# Nanobody variants against a bacterial NAD(P)-binding domain-containing protein

The surface covered by the nanobody comprised a largely hydrophobic recess, the helices bordering it and flanking loops of the target, a bacterial NAD(P)-binding domain-containing protein. All structures and outcomes described here were predicted by computation, and none was measured experimentally.

Target sequence: MKIVVIGGSGLIGSKLVNKLREHGHEAIPASPNSGVNTLTGEGLGEVLKGASVVVDVSNSPSFEEAAATNFFTTATRNLLQHEQAAGVRHHVALSVVGTDRLAARRPSDAEETIRGYFRAKLVQEKLIAESSIPYSIVHATQFFEFFKSIADASSDGTTVRLAPVLIQPMAAEDVAAAVGRGAVGAPVNGIVEVGGPQEFRLDEFVRQGLHAHNDPRTVVADVGAGYFGVEVDERTLVPGKDARLGETHFKTWLSQSTVSAIGASR

Starting nanobody sequence: EVQLVESGGGVVQPGRSLRLSCAASGFRIRRSLMHWVRQAPGKGLEWIGNIYLGGRTNYNPSLKSLVTISRDDSTNTLYLQMNSLRAEDTAIYYCARLQVIWGPGMYWGKGTLVTVSS

Modelled complex:
């Protein structure tokens, strides 16, 4: 069948396109690089001709709340409108485990926090659910690939301070596989949670990643650090018991992976 | 609204020095990992260096002796000092902000062109 992948040149999208093609599907990556712009609608009508499924793995270029909300609202409305016109039968979106929990506004939210990005994601999810198009929303946990960026964002240059909350991270390859199985399957008309096979404390996950790559920074468990500046409960970031689990263990992934290039690529 | 605006580019002679600025608004640069990146004509992106939340800097080894990254928290401005400029330093220079929320995201400025020409 014809499957259009919005964000098909990114980390998840490129892996997904390859997997779908290996299973005999016509997978078409769509992004601004290929002349498809979800904000303007440019190229959508043409690329969606004859499409059975649309998979949206794109992300806002800005994590600031107003910009992210505008991106997800505009892009999602344009997608759903063109999908309805083209007769698309399944809309699949990649989102985040804990989006509703992380989106919750707190009385002390006087400054911009990461909660605003998750409020924007929740808007995207609601637009999909309220449409007439059968859908599946895949909630994935953090990716193995992110361990160094998590360290960098919480580092003073020699020490990394992280809340010792639980995380169930997943290889990007396994996320792409889960989204691909969703895309070729029947619409769930709801949320499917996926996660990695192992729970970690966030500090321990990052410590293991840094050690494997000979990064000398010291990782310190700090209950006061929060998750990028917001308080979260021990299990806010982990999926429920019914989550479908990827098979790749972190130690195996580390032995096979190349550390992401210095900050220029991400 | 988050914005990054680079300035200070232009035409300079080889051997001279130049300081680029990146004015940030909508967030505090002291609370973000900030990067400088450049792209020479017809080439890919080249990472110059970064400045961590605590002020520690890290540099591309090939550029380390030629560049200095600093910031002024009171004006919310990031700087790139470049010395002993060469023709191969001709590029568009971008500042960028790392955010990690669910996964990493890089927010880029519009860039400023530096041309090193005799």
């Amino acid at each position: 069948m014809k499957i259009v992948v919005i964000g098909g040149s990114g980390l998840i999208g490129s892996k997904l396109v390859n997997k779908l093609r290996e299973h005999g599907h016509e997978a078409i990556p769509a992004s601004p690089n290929s002349g498809v712009n979800t904000l303007t609608g440019e190229g959508l009508g043409e690329v969606l001709k004859g499409a059975s499924v649309v998979v949206d793995v794109s992300n806002s270029p800005s994590f600031e709340e107003a910009a992210a909300t505008n991106f997800f609202t505009t892009a999602t409305r344009n997608l759903l409108q063109h999908e309805q016109a083209a007769g698309v039968r399944h809309h699949v979106a990649l989102s985040v485990v804990g989006t509703d929990r992380l989106a919750a506004r707190r009385p002390s939210d006087a400054e911009e926090t990461i909660r605003g990005y998750f409020r924007a994601k929740l808007v995207q999810e609601k637009l999909i659910a309220e449409s007439s198009i059968p859908y599946s929303i895949v909630h994935a946990t953090q990716f193995f690939e992110f361990f160094k960026s998590i360290a960098d964002a919480s580092s003073d240059g020699t020490t990394v301070r992280l809340a010792p909350v639980l995380i169930q991270p997943m290889a990007a390859e396994d996320v792409a596989a889960a989204v691909g199985r969703g895309a070729v399957g029947a619409p769930v008309n709801g949320i499917v949670e996926v996660g990695g096979p192992q729970e970690f404390r966030l500090d321990e996950f990052v410590r293991q990643g840094l050690h494997a790559h000979n990064d000398p920074r010291t990782v310190v468990a700090d209950v006061g650090a929060g998750y990028f500046g917001v308080e979260v409960d021990e299990r806010t970031l982990v999926p429920g018991k019914d989550a479908r689990l990827g098979e790749t263990h972190f130690k195996t992934w580390l032995s096979q992976s190349t550390v992401s290039a210095i900050g220029a690529s991400r | 609204e988050v914005q990054l605006v680079e300035s200070g580019g232009g035409v300079v002679q080889p051997g001279r020095s130049l300081r680029l600025s990146c004015a940030a608004s909508g967030f505090r640069i002291r609370r973000s990992l900030m990067h400088w990146v450049r792209q020479a004509p017809g080439k890919g992106l080249e990472w110059i260096g970064n400045i961590y939340l605590g002020g520690r800097t890290n540099y591309n080894p090939s550029l380390k002796s030629l560049v200095t990254i600093s910031r002024d928290d009171s004006t919310n401005t990031l700087y790139l000092q470049m010395n002993s400029l060469r023709a191969e330093d001709t590029a568009i220079y971008y500042c960028a902000r790392l955010q990690v929320i669910w996964g990493p995201g890089m927010y880029w400025g519009k860039g400023t062109l530096v041309t090193v020409s005799s």

Residues were numbered sequentially along each chain, without an antibody numbering scheme. In the starting design, the binder's third complementarity-determining region (CDR3) reached into the recess with V100, I101 and W102, while Y52 and R56 of CDR2 lay against the target's S155–T158 loop. Each step introduced one or two mutations into the template, meaning the best design up to that point, and was compared with it.

## CDR2 and the S155–T158 loop

In step 1, the CDR2 mutation Y52N ranked lower than the template. The tyrosine had rested against target S155, D156 and G157, whereas the asparagine variant could not be placed reliably on the target. A small amide probably could not cover this loop as a broad aromatic ring did.

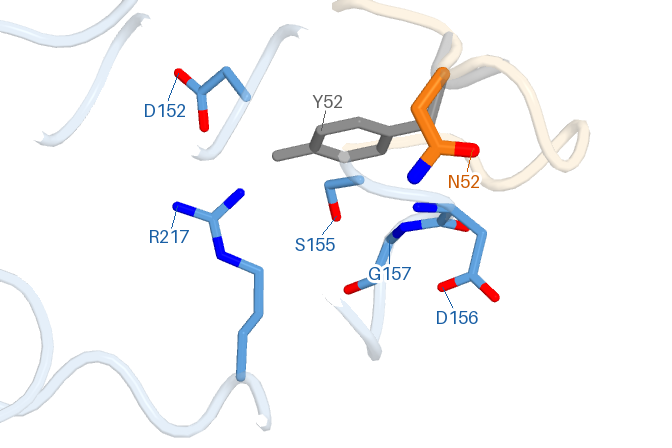
Y52N overlaid on the earlier design's pose near target S155, D156 and G157, with the old side chain in gray, the new one in orange and target residues in blue. In every panel, a dashed line is a polar contact in that particular model; a bond that most other predictions lack is treated as absent in the text.

Step 2 introduced R56K in CDR2, and predicted affinity increased. Arginine had touched target G157 and T158 and donated a hydrogen bond to the G157 backbone. Lysine kept the packing without the bond, suggesting that the bond was dispensable, although the contacts did not explain the gain. R56K was carried forward.

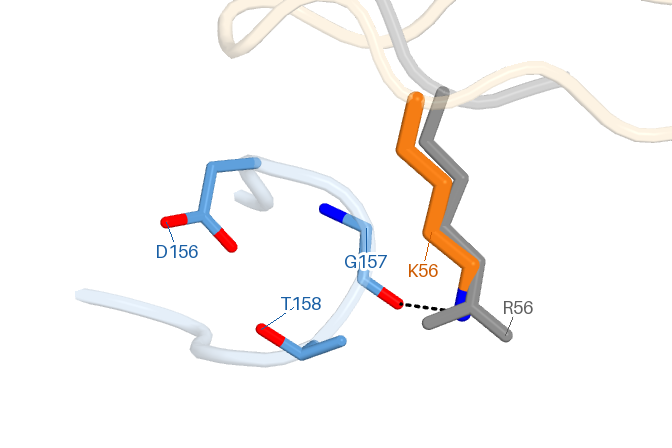
R56K beside target D156, G157 and T158.

## Ring-bearing side chains of CDR3 and CDR2

Step 3 paired G26I in CDR1 with W102F in CDR3 and ranked far lower. Binder G26 had only grazed target E112, but W102 had contacted target L94, V96, Q142 and F143 and hydrogen-bonded to the T141 backbone. No dependable pose emerged for the variant. Phenylalanine's smaller ring and lack of a hydrogen-bond donor may have mattered, but so may the loss of glycine's flexibility.

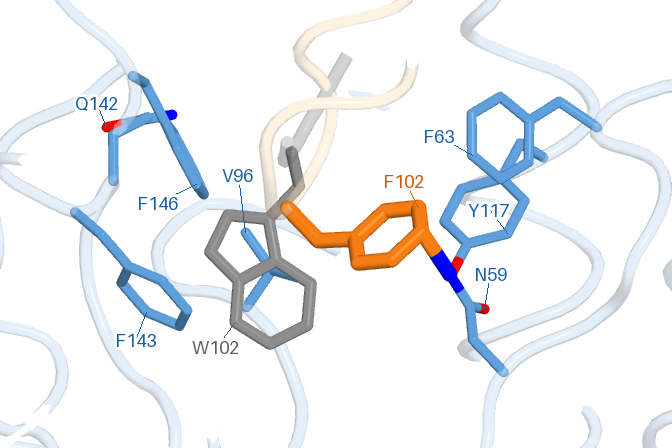
W102F among target V96, Y117, Q142 and F143.

With Y52Q in step 4, the modelled interaction became much weaker. The binder's placement was uncertain without the tyrosine that had covered target S155 to G157. Glutamine reaches farther than asparagine, so extra length in an amide appeared to be no substitute for the ring.

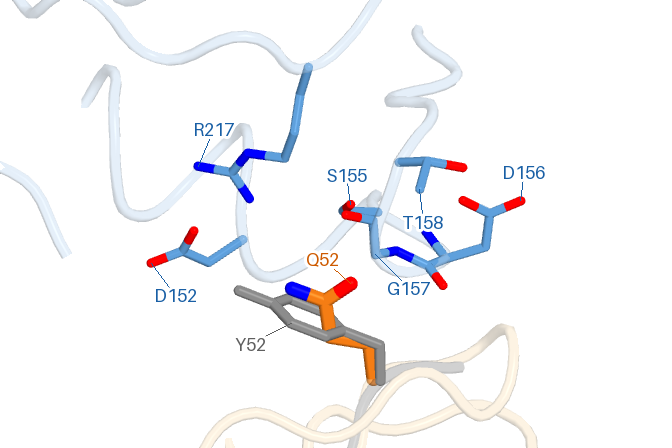
Y52Q superimposed on the earlier design's pose, near target D152, S155, D156 and G157.

Step 5 combined the CDR3 mutations P104T and Y107N, and predicted affinity decreased sharply. The proline had sat against target F146 and S149, and the tyrosine had brushed target S62. The variant had no well-defined binding position. Removing proline's backbone constraint could have loosened CDR3, although the mutations were not tested separately.

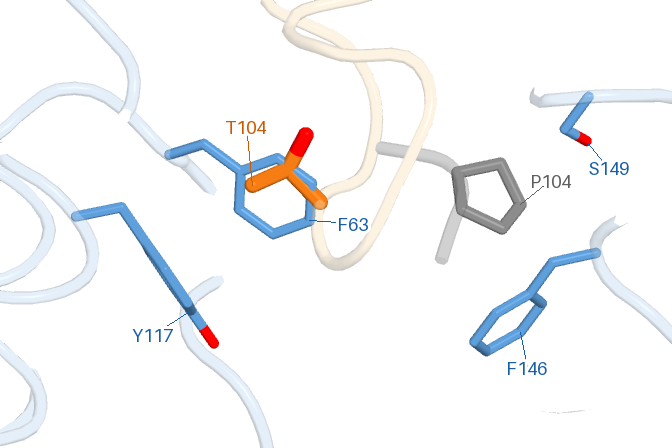
P104T laid onto the earlier design's pose, with target F63, Y117, F146 and S149.

## The glycine-containing stretches of CDR2 and CDR3

The CDR2 mutation G54R ranked lower in step 6. Where glycine had scarcely reached target D156, arginine packed against it and formed a salt bridge, but also approached the positive charge of target R161. In CDR3, I101 lost its backbone hydrogen bond to target Y227, and W102 lost its contact with target L94 and its bond to T141. Repulsion and these distant losses plausibly outweighed the salt bridge.

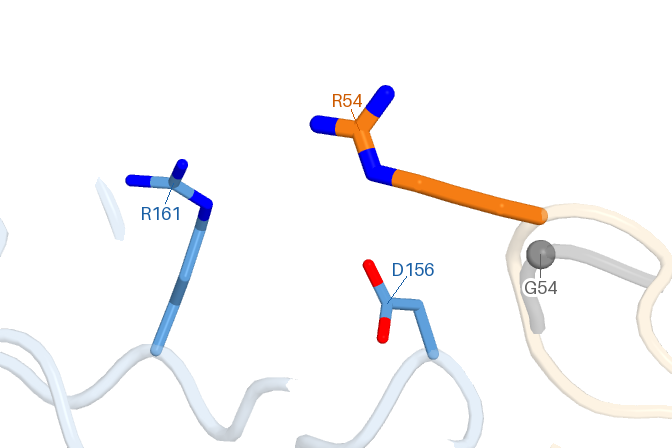
G54R with target D156 and R161.

In step 7, W102L and G103L in CDR3 greatly weakened the modelled interaction. The tryptophan had occupied the recess, with the glycine lightly touching target F63 and F146, and the double mutant could not be positioned with confidence. Leucine offered less surface and no side-chain hydrogen bond at position 102, while adding bulk at 103. Either change could have been responsible.

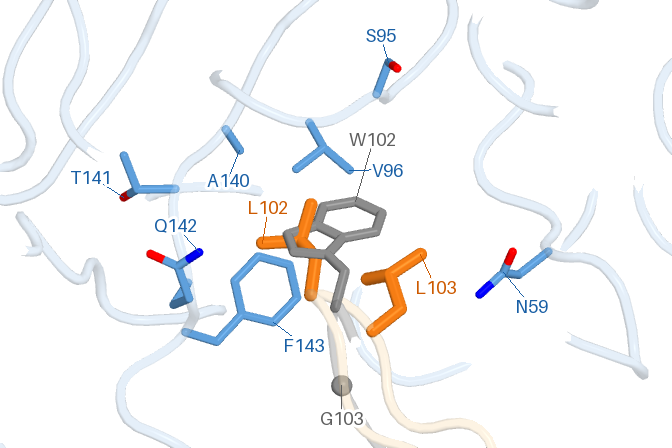
W102L and G103L near target V96, T141, Q142 and F143.

Step 8 brought L53R in CDR2 together with G105M in CDR3, and the variant ranked higher. Both original residues had made only marginal contact. Arginine now lay against target S155, and methionine extended across target P61, S62 and F63. Binder Y107 also gained a hydrogen bond to the target F63 backbone, although binder L98 lost contact with target D152 and A153. The flexible, nonpolar methionine seemed well suited to the proline and phenylalanine rings, but the gain belonged to the pair, and both mutations entered the template.

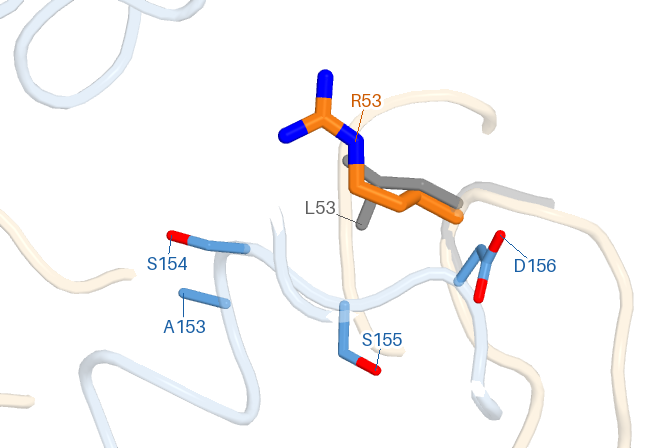
L53R alongside target A153, S154, S155 and D156.

Predicted affinity decreased steeply with the CDR2 mutation G55L in step 9. Neither residue made steady contact with the target. However, binder L33 lost its packing against target D152, as did binder K56 against target G157, while binder R31 gained contact with target E111. The effect was presumably indirect, perhaps because glycine allowed a loop conformation that leucine disfavored.

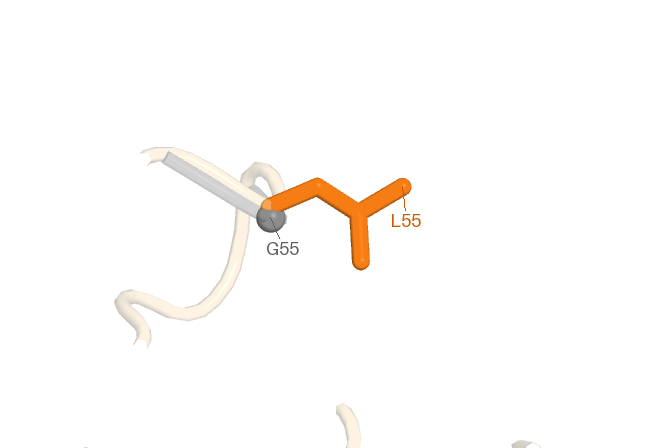
G55L with the old binder laid onto the new pose and no target residue close enough to draw.

Step 10 made the CDR2 mutation N58D, and the modelled interaction grew stronger. Position 58 had no persistent target contact before or after, although binder R53 gained packing against target S154. The added negative charge may have influenced nearby basic side chains, but the contacts gave no direct explanation. N58D was retained.

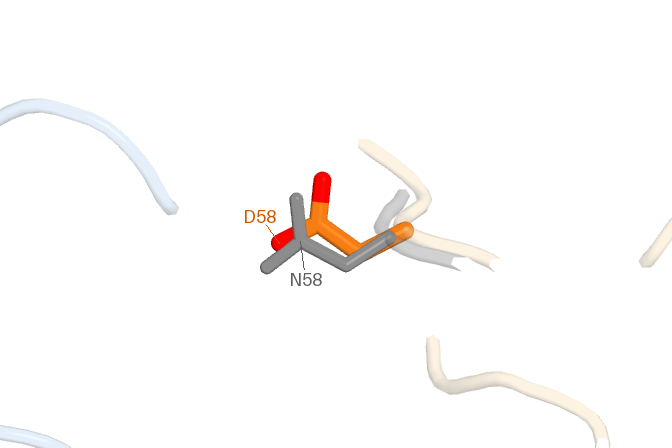
N58D, with no target residue near enough to be shown.

## CDR3 in and around the recess

In step 11, the CDR3 variant P104G ranked far below the template. Proline's packing against target F146 and S149 dwindled to a faint touch, and binder V2 lost its backbone hydrogen bond to target E64, though binder W102 gained contact with target S95. Consistent with step 5, this single mutation suggested that proline supplied both a nonpolar surface and a useful restraint on the loop.

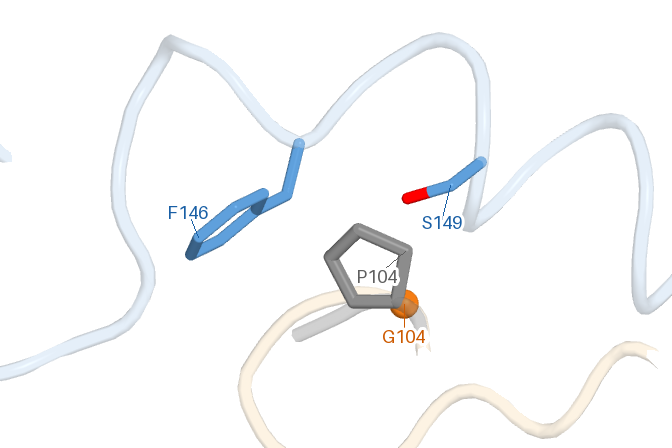
P104G next to target F146 and S149.

Step 12 combined I29F in CDR1 with W102E in CDR3, and predicted affinity increased. Position 29 had no stable target contact in either form. In the template, tryptophan still packed against target L94, V96, Q142 and F143 but no longer bonded to T141. Glutamate kept the V96 contact, lay against target Y117 and hydrogen-bonded to target N59 and Y117, apparently satisfying polar groups within the recess. Binder R53 shifted from target S154 to D156, and binder R31 lost a salt bridge with target E111. An indirect contribution from I29F could not be excluded, and both mutations were carried forward.

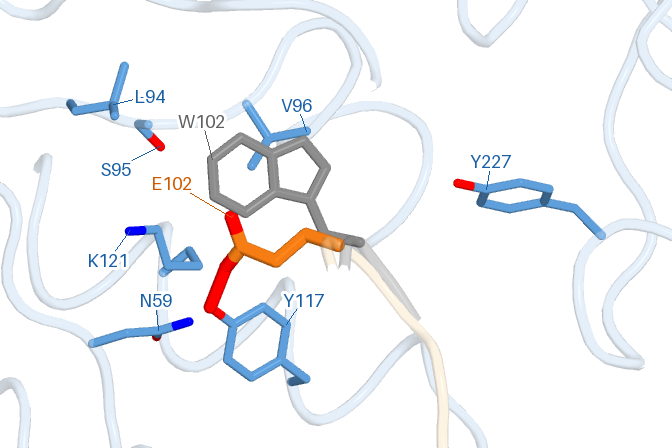
W102E amid target N59, V96, Y117 and K121.

The pair tested in step 13, K56L in CDR2 and E102I in CDR3, ranked lower. Leucine preserved lysine's contact with target G157. Isoleucine kept target V96 and Y117 and added F63 and F118, but gave up the hydrogen bonds to N59 and Y117. Those bonds may have been worth more than the extra hydrophobic packing, though removing the lysine's charge could also have contributed.

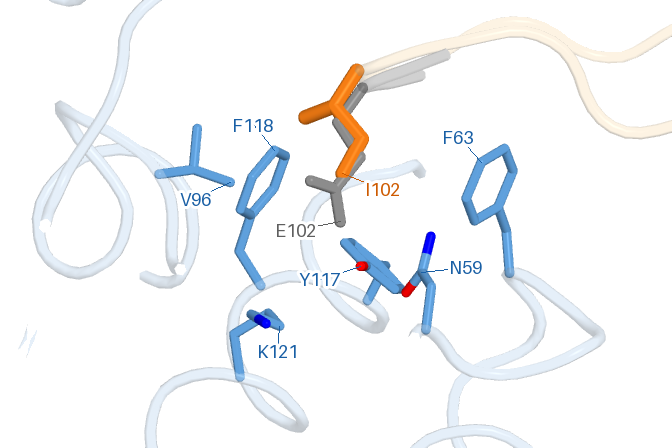
E102I with target N59, F63, V96, Y117 and F118.

## The loops flanking the recess

The CDR3 mutation M105S weakened the modelled interaction in step 14. Methionine had spanned target P61 to F63, whereas serine reached only F63. Binder Y107 lost its packing against target S62 and its bond to the F63 backbone, and binder V2 lost its backbone bond to target E64. The longer side chain therefore appeared to support neighboring contacts as well as its own.

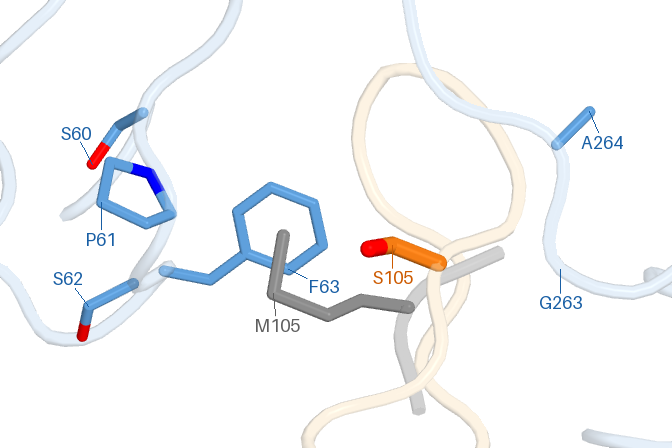
M105S beside target S60, P61, S62 and F63.

For Q99L and M105E, both introduced into CDR3 in step 15, predicted affinity decreased. Position 99 contacted target F63 with either side chain. Glutamate at 105 kept F63 and hydrogen-bonded to target N59, but left P61 and S62, and binder Y107 again lost its hold on that loop. Elsewhere, binder E102 gained a salt bridge with target K121, and binder L98 replaced V100 against target A153. The new polar contacts seemingly did not repay the lost packing, although Q99L may have shared in the effect.

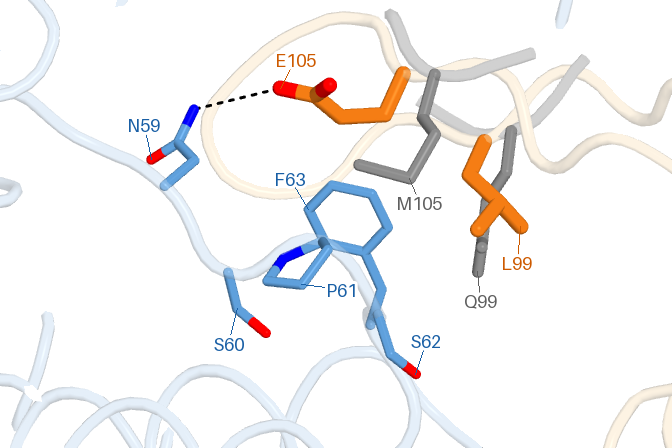
M105E and Q99L near target N59, P61, S62 and F63.

Step 16 joined Y52H in CDR2 to Y107L in CDR3 and ranked far lower. Histidine retained target D156 and G157 but not S155. Leucine merely skimmed target P61, replacing tyrosine's packing against S62 and its hydrogen bond to the F63 backbone. The backbone bond from binder V2 to target E64 also disappeared. Smaller side chains probably loosened both flanks, in proportions this pair could not resolve.

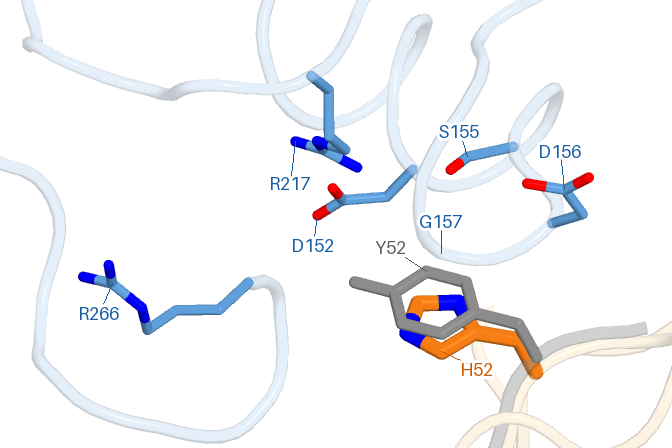
Y52H with target D152, S155, D156 and G157.

## The interface as a whole

The best design overall was the template established in step 12. It carried I29F, L53R, R56K, N58D, W102E and G105M, ranked far higher than the starting design and had a confidently predicted interface.

Final nanobody sequence: EVQLVESGGGVVQPGRSLRLSCAASGFRFRRSLMHWVRQAPGKGLEWIGNIYRGGKTDYNPSLKSLVTISRDDSTNTLYLQMNSLRAEDTAIYYCARLQVIEGPMMYWGKGTLVTVSS

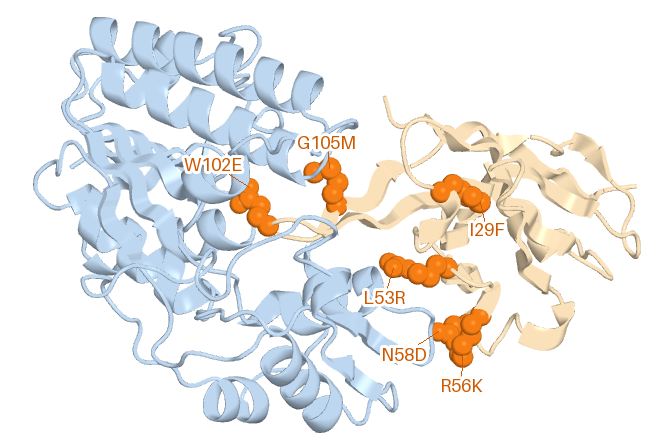
The whole final complex, with the target in pale blue, the binder in pale orange and side chains that differ from the start as orange spheres.

The predictions favored a binder whose CDR3 combined hydrophobic packing with well-placed polar groups. Binder V100 lay against target I150, A153 and F228, and binder I101 against target F63, I114, Y117 and F118, although neither position was varied. The preferred CDR3 had glutamate at 102 bonding to target N59 and Y117, proline at 104 against target F146, and a long nonpolar side chain at 105 with tyrosine at 107 along the target's P61–F63 loop. Evidence for positions 102 and 107 came only from paired mutations.

In CDR2, the predictions favored tyrosine at 52 over the target's S155–G157 stretch, glycines at 54 and 55, lysine at 56 and aspartate at 58, with arginine at 53 supported as part of a pair. They disfavored amides at 52, removal of the proline at 104, a short or charged side chain at 105, and bulky replacements for the CDR2 glycines, including a positive charge near target R161 even when it formed a salt bridge.